Design review of a minibinder against ureidoglycolate hydrolase

The starting design was a 66-residue minibinder that rested its first helix and the following loop against ureidoglycolate hydrolase from Alcaligenaceae, possibly a single domain of that enzyme. Nothing was tested at the bench, and every structure and binding effect here is a model's prediction.

Target sequence: MDAISAKQIVLPCQTADDASFAPYGRIVRRPENTAASLASGAVESWRLPFESGSAPEIMFNRYHDKGRNFSVMERHLQVTQCFFPLGGVPYIMVVGLDSGDQSITPQDVKAFYIEGNHGVLLWKNVWHSLARFPVGADYIDLAFITDRDTQSEIEGHLAGGAKPQQTDFIDFQKTHQTDFLVSDPDFTTR

Starting binder: MTEEEMYAKLVEFAIEQGEVLAIYIDVPPEPEDVPFFARLFAKKHGIDIDEIDLDELKRRYEEAVS

Computed backbone of the complex, before any changes:
Amino acid sequence: MDAISAKQIVLPCQTADDASFAPYGRIVRRPENTAASLASGAVESWRLPFESGSAPEIMFNRYHDKGRNFSVMERHLQVTQCFFPLGGVPYIMVVGLDSGDQSITPQDVKAFYIEGNHGVLLWKNVWHSLARFPVGADYIDLAFITDRDTQSEIEGHLAGGAKPQQTDFIDFQKTHQTDFLVSDPDFTTR
Amino acid sequence: MTEEEMYAKLVEFAIEQGEVLAIYIDVPPEPEDVPFFARLFAKKHGIDIDEIDLDELKRRYEEAVS
């Protein structure tokens, strides 16, 4: 009777400011309160705290809009994955953390609206949805940064090989009889 | 292997690996995923992808999952 007991949690979409997003990663945009590591009239540079267990792997990803439901999240143990939008389409990042010493629960899952000219760097071990949720478009294109070992394990698994060892998954339908629906941002009518 | 054996194995592969893909994208398997798995299968077995009729494969896949 698990299907009858399954519940849907509606996730409100919140704005992604630096303070609220800090536990999960960094919003990639011009910082206001951090000194540039290179500052001139022509160029200002800030380093991103990218980390990887193996050589960086830079990819182009197109994410098609497949609706706002999801129940699966993943996390990567060895890389701070980055997502850089290429076409100005806003998107929703869904993230979460374990509850102290306990595994993540549905109440730990948050949804953040990200402007189409802002990127995201996720810390290692941060749970995130596999879908990217474009807002106001049928797809979003991202430059995607991971590392070779993480990507190779996923592609190997898709080709019939072993499950990844550097990526964890949780299926909230199986663990908590829960499915999520990301609500439309009510502040993004611009 | 015979042509019929190849298609049977390829359909089985597409079904099995379609469920693996669904883990990563959190979207139910779709017949539109079949060409991707045909390419993976062809590479794995040293088969020229042009020898695989993708429309016929998609038809067989849809019959198997219906």

Along the binder's first helix, F13, Q17, V20, L21 and Y24 met a target helix carrying H157, L158 and A159. Binder I23 and Y24 also reached the target's strand residue F169. In the binder's loop, D26 lay against target F70 and V72, while V27 and E30 met target K66. Edited positions below are always the binder's.

The first design combined L21P in the first helix with L40M in the second. L21 had rested on target L158, and L40 had only grazed target L158 and A159. The predicted binding outlook was negative. The model could not place this variant reliably. Proline lacks a backbone NH and may have disrupted the contact helix, although L40M was not tested separately.

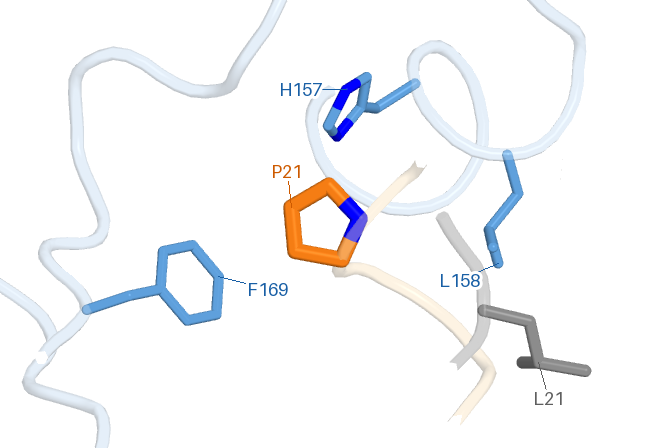
L21P is overlaid on the earlier design's pose near target H157, L158 and F169, with the old side chain gray, the new one orange and target residues blue. In every panel, a dashed line is a polar contact in that particular model; the text counts only contacts that most of the models share.

The next design paired I23M with D26N. I23 had touched target F169, while D26 had lain on target F70 and V72 and hydrogen-bonded to the backbone of S71 and V72. This variant was predicted to be a better binder than the start and became the current lead. Both new residues kept those contacts, and N26 added a hydrogen bond to target S129. A neutral amide that both donates and accepts hydrogen bonds may suit this partly greasy site better than a carboxylate, though the flexible methionine could also have helped.

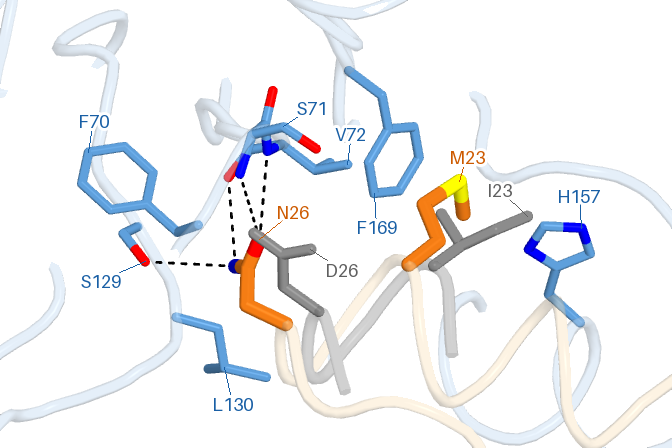
D26N and I23M are shown with target F70, S71, V72, S129 and F169.

V27A and P29M followed, both in the loop. V27 had touched target K66, and P29 had no lasting target contact. Predicted affinity improved greatly, and both edits were carried forward. A27 still met K66, and M29 remained uninvolved. Binder N26 traded its hydrogen bonds to target V72 and S129 for one to the N69 backbone and a contact with A131. Binder Q17 gained target G160, while E30 lost its salt bridge to K66. A smaller side chain and release from proline's constraint may have let the loop settle differently.

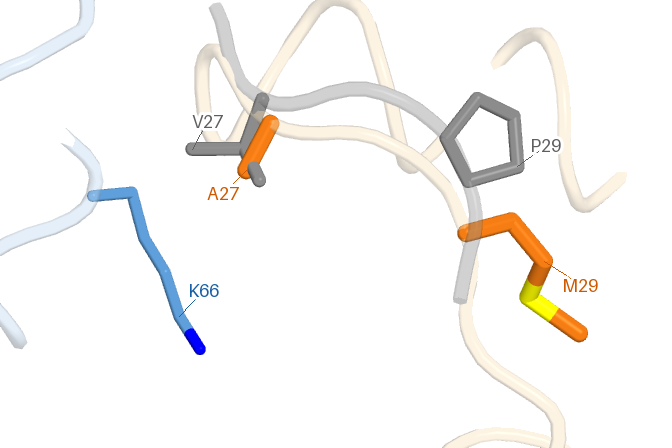
V27A and P29M are shown with target K66.

Another design carried I49L and D50S, at loop positions that had made no persistent contact with the target. The computed effect on binding was strongly negative. Neither replacement engaged the target either, so the contacts did not explain the loss.

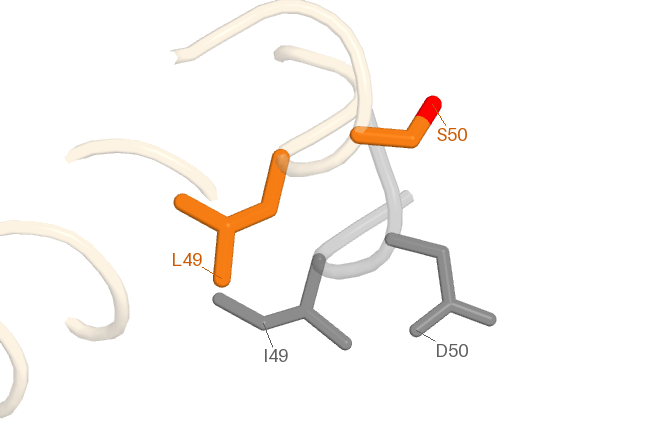
I49L and D50S are shown, with no target residue near enough to draw.

N26V and A27V came next. N26 had bonded to the backbone of target N69 and touched F70 and A131, and A27 had met target K66. Grafting the pair onto the current lead was predicted to loosen its grip greatly. No dependable binding arrangement emerged. Valine has no side-chain hydrogen-bonding group, and adjacent branched residues may have restricted the loop.

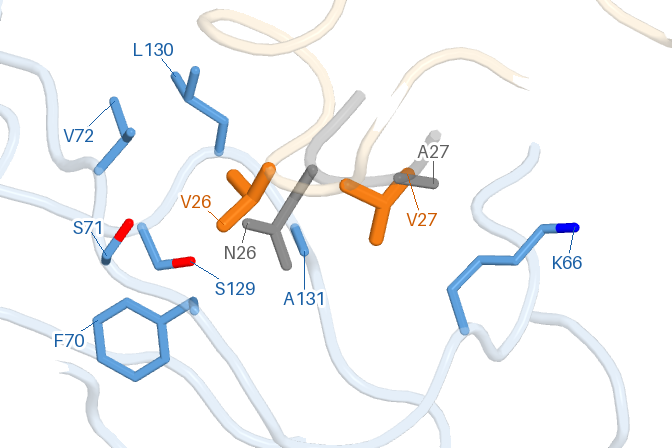
N26V and A27V are shown with target K66, F70, V72 and A131.

The following design joined F37L in the second helix with D50S. F37 had brushed target L158, and D50 had stayed clear of the target. The modelled outlook was positive, and this became the current lead. Neither new residue held a target contact, but binder L40 now rested on target L158. Removing the ring may have let the second helix settle closer. Since D50S appeared in both a loss and a gain, its partner edits probably made the difference, though its own effect remained unknown.

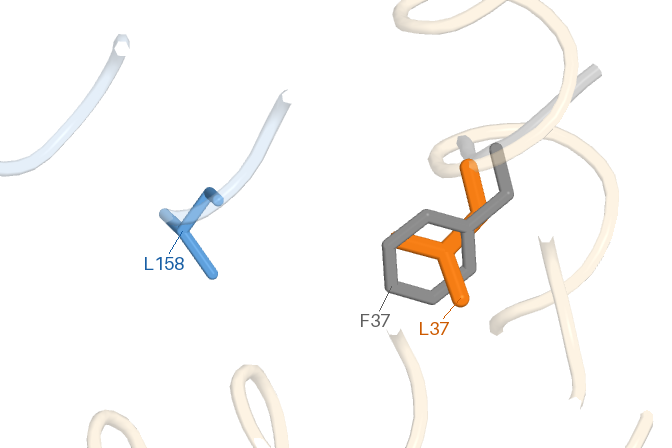
F37L is shown beside target L158.

V20I was then paired with N26D. V20 had sat against target H157 and L158, and N26 against target N69, F70 and A131. The variant was predicted to bind far worse than the current lead. I20 kept its partners, but D26 shifted to target L130 and A131, bonding to their backbone, and binder Q17 lost target G160. The charge may have been costly there, or the larger isoleucine may have nudged the helix.

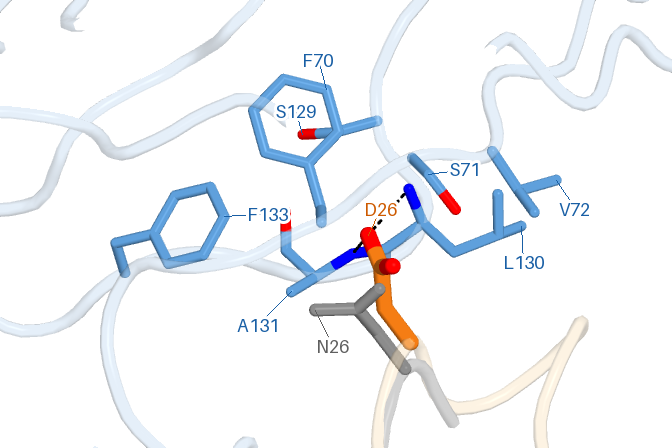
N26D is shown with target F70, L130, A131 and F133.

M23I and Y24R altered the end of the first helix. In the current lead, M23 touched target V72 and F169, while Y24 lay among target I154, H157, L158 and F169 and hydrogen-bonded to H157. Computed affinity worsened sharply, and the binder's position became uncertain. Isoleucine had been accommodated in the starting design, so the likelier cause was replacing an aromatic ring with a charged chain in a largely hydrophobic site.

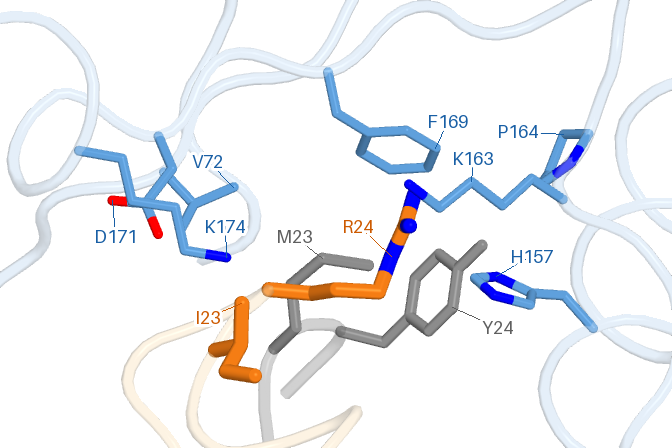
Y24R and M23I are overlaid on the earlier design's pose near target V72, H157, P164 and F169.

The next design used V20L and N26F, replacing the valine on target H157 and L158 and the asparagine bonded to target N69. The predicted effect was strongly negative. L20 kept the same neighbours, and F26 touched target Y63, K66, L130 and A131 without a hydrogen bond. The ring's contacts may not have repaid the lost polar anchor. Binder Q17 again lost target G160, as in the other design that enlarged position 20.

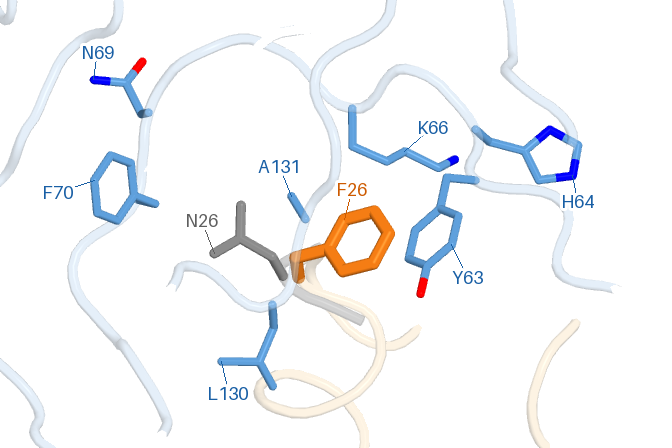
N26F is shown with target Y63, K66, L130 and A131.

A27I was combined with K44P. A27 had touched target K66, and K44, in the second helix, had hydrogen-bonded to the backbone of target A159. Adding these edits loosened the modelled grip considerably. I27 still met K66, but P44 lost its hold, and binder M23 left target V72. Binder N26 reverted from target N69 and A131 to V72 and S129. That echoed its arrangement beside V27, suggesting that a branched neighbour displaces it, although proline may also have distorted the second helix.

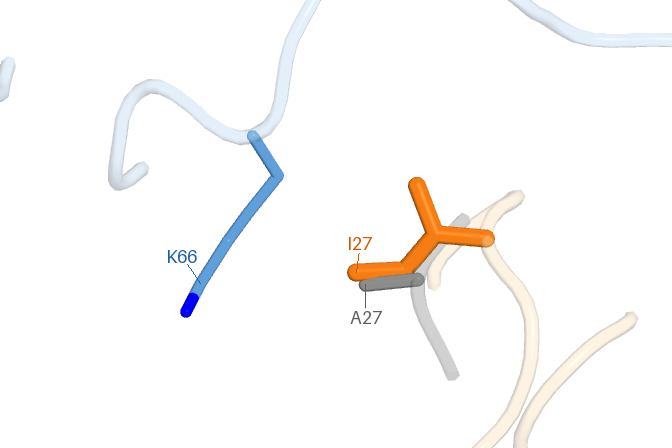
A27I is shown beside target K66.

M23N and L40A changed the residues resting on target V72 and F169 and on target L158, respectively. The predicted outlook was strongly negative. N23 kept only V72, and A40 touched target A159 instead. Binder V20 and L21 lost target L158, and F13 lost A159. Binder Q17 and Y24 gained target L158 and L130, respectively, and the E30 salt bridge returned, but these apparently could not offset the weakened hydrophobic packing.

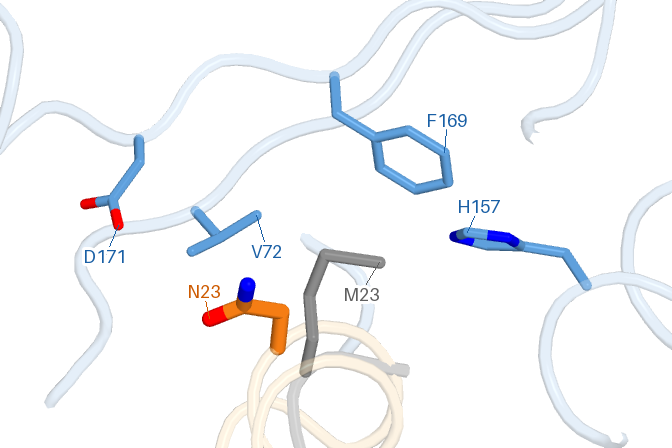
M23N is shown with target V72, H157, F169 and D171.

Q17Y came with E30I. Q17 had bonded to the backbone of target H157 and L158 and touched G160, while E30 no longer held any target contact. The variant was computed to be a much worse binder than the current lead. Y17 bonded to the G160 backbone instead, and I30 stayed unengaged. Binder F13 gained target G160, and Y24 gained L130. Glutamine's amide probably capped the end of the target helix in a way tyrosine could not, though E30I may have contributed.

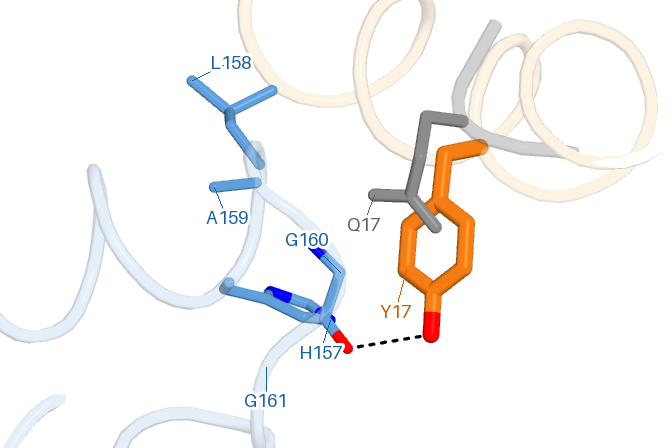
Q17Y is shown with target H157, L158, A159, G160 and G161.

M23G and Y24Q replaced the methionine spanning target V72 and F169 and the tyrosine bonded to target H157. Predicted affinity fell steeply, and the model gave no trustworthy placement. The pair removed much nonpolar surface, and glycine may also have weakened the helix.

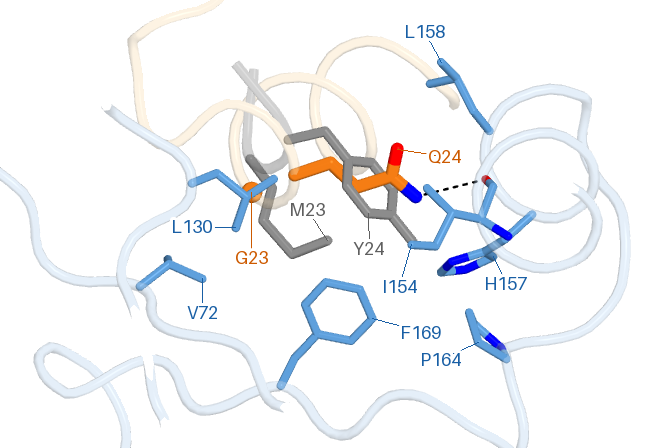
Y24Q and M23G are shown with target V72, I154, H157, L158 and F169.

Y24W and N26V changed the ring lying among target I154, H157, L158 and F169 and the amide bonded to target N69. The modelled effect was strongly negative, with no clear bound position. Tryptophan is bulkier and lacks tyrosine's hydroxyl, but N26V had already accompanied such a result, so the ring change could not be judged alone.

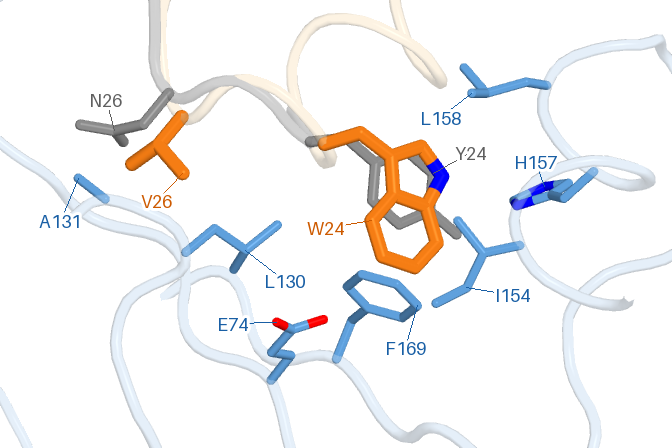
Y24W and N26V are shown with target L130, A131, I154, H157, L158 and F169.

M23G was also paired with A27S, where the old residues had touched target V72 and F169 and target K66, respectively. These edits were predicted to weaken the current lead's grip greatly. G23 lost F169 and only skimmed target V72 and L130, while S27 kept K66 and binder Y24 gained target L130. Losing methionine's packing seemed the likelier cause, though serine was not tested alone.

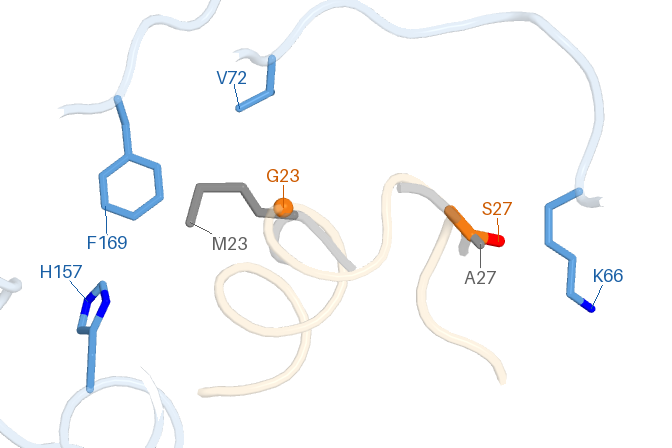
M23G and A27S are shown with target K66, V72, H157 and F169.

The best design overall carried I23M, D26N, V27A, P29M, F37L and D50S. It was predicted to bind far better than the start, with a confidently modelled interface.

Final binder: MTEEEMYAKLVEFAIEQGEVLAMYINAPMEPEDVPFLARLFAKKHGIDISEIDLDELKRRYEEAVS

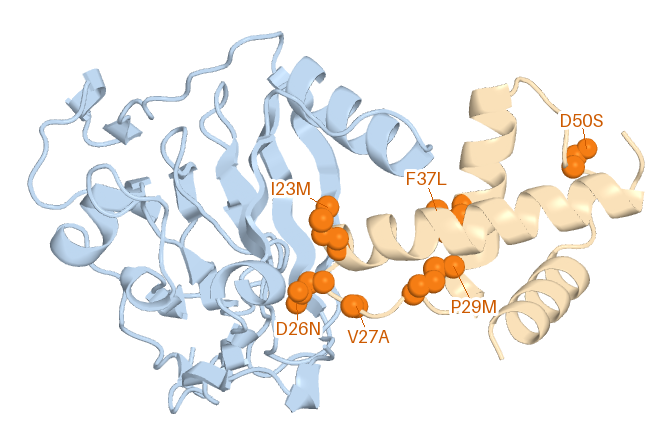
The final complex shows the target in pale blue, the binder in pale orange and the side chains changed from the start as orange spheres.

Every design changed a pair of residues, so preferences at single positions remained inferences. The predictions favored hydrophobic cover of target H157, L158 and A159 by binder F13, V20, L21 and L40, with Q17 and K44 bonding to the backbone there. They favored tyrosine at binder position 24, hydrogen-bonded to target H157, and a long nonpolar methionine at 23 across target V72 and F169. In the binder's loop, they favored a neutral amide at 26 against target N69, F70 and A131, and a small alanine at 27 beside target K66, where a salt bridge proved dispensable. They disfavored designs with proline in the contact helices, larger residues at 17 or 20, glycine or asparagine at 23, replacements for Y24, charged or hydrophobic residues at 26, or branched side chains at 27.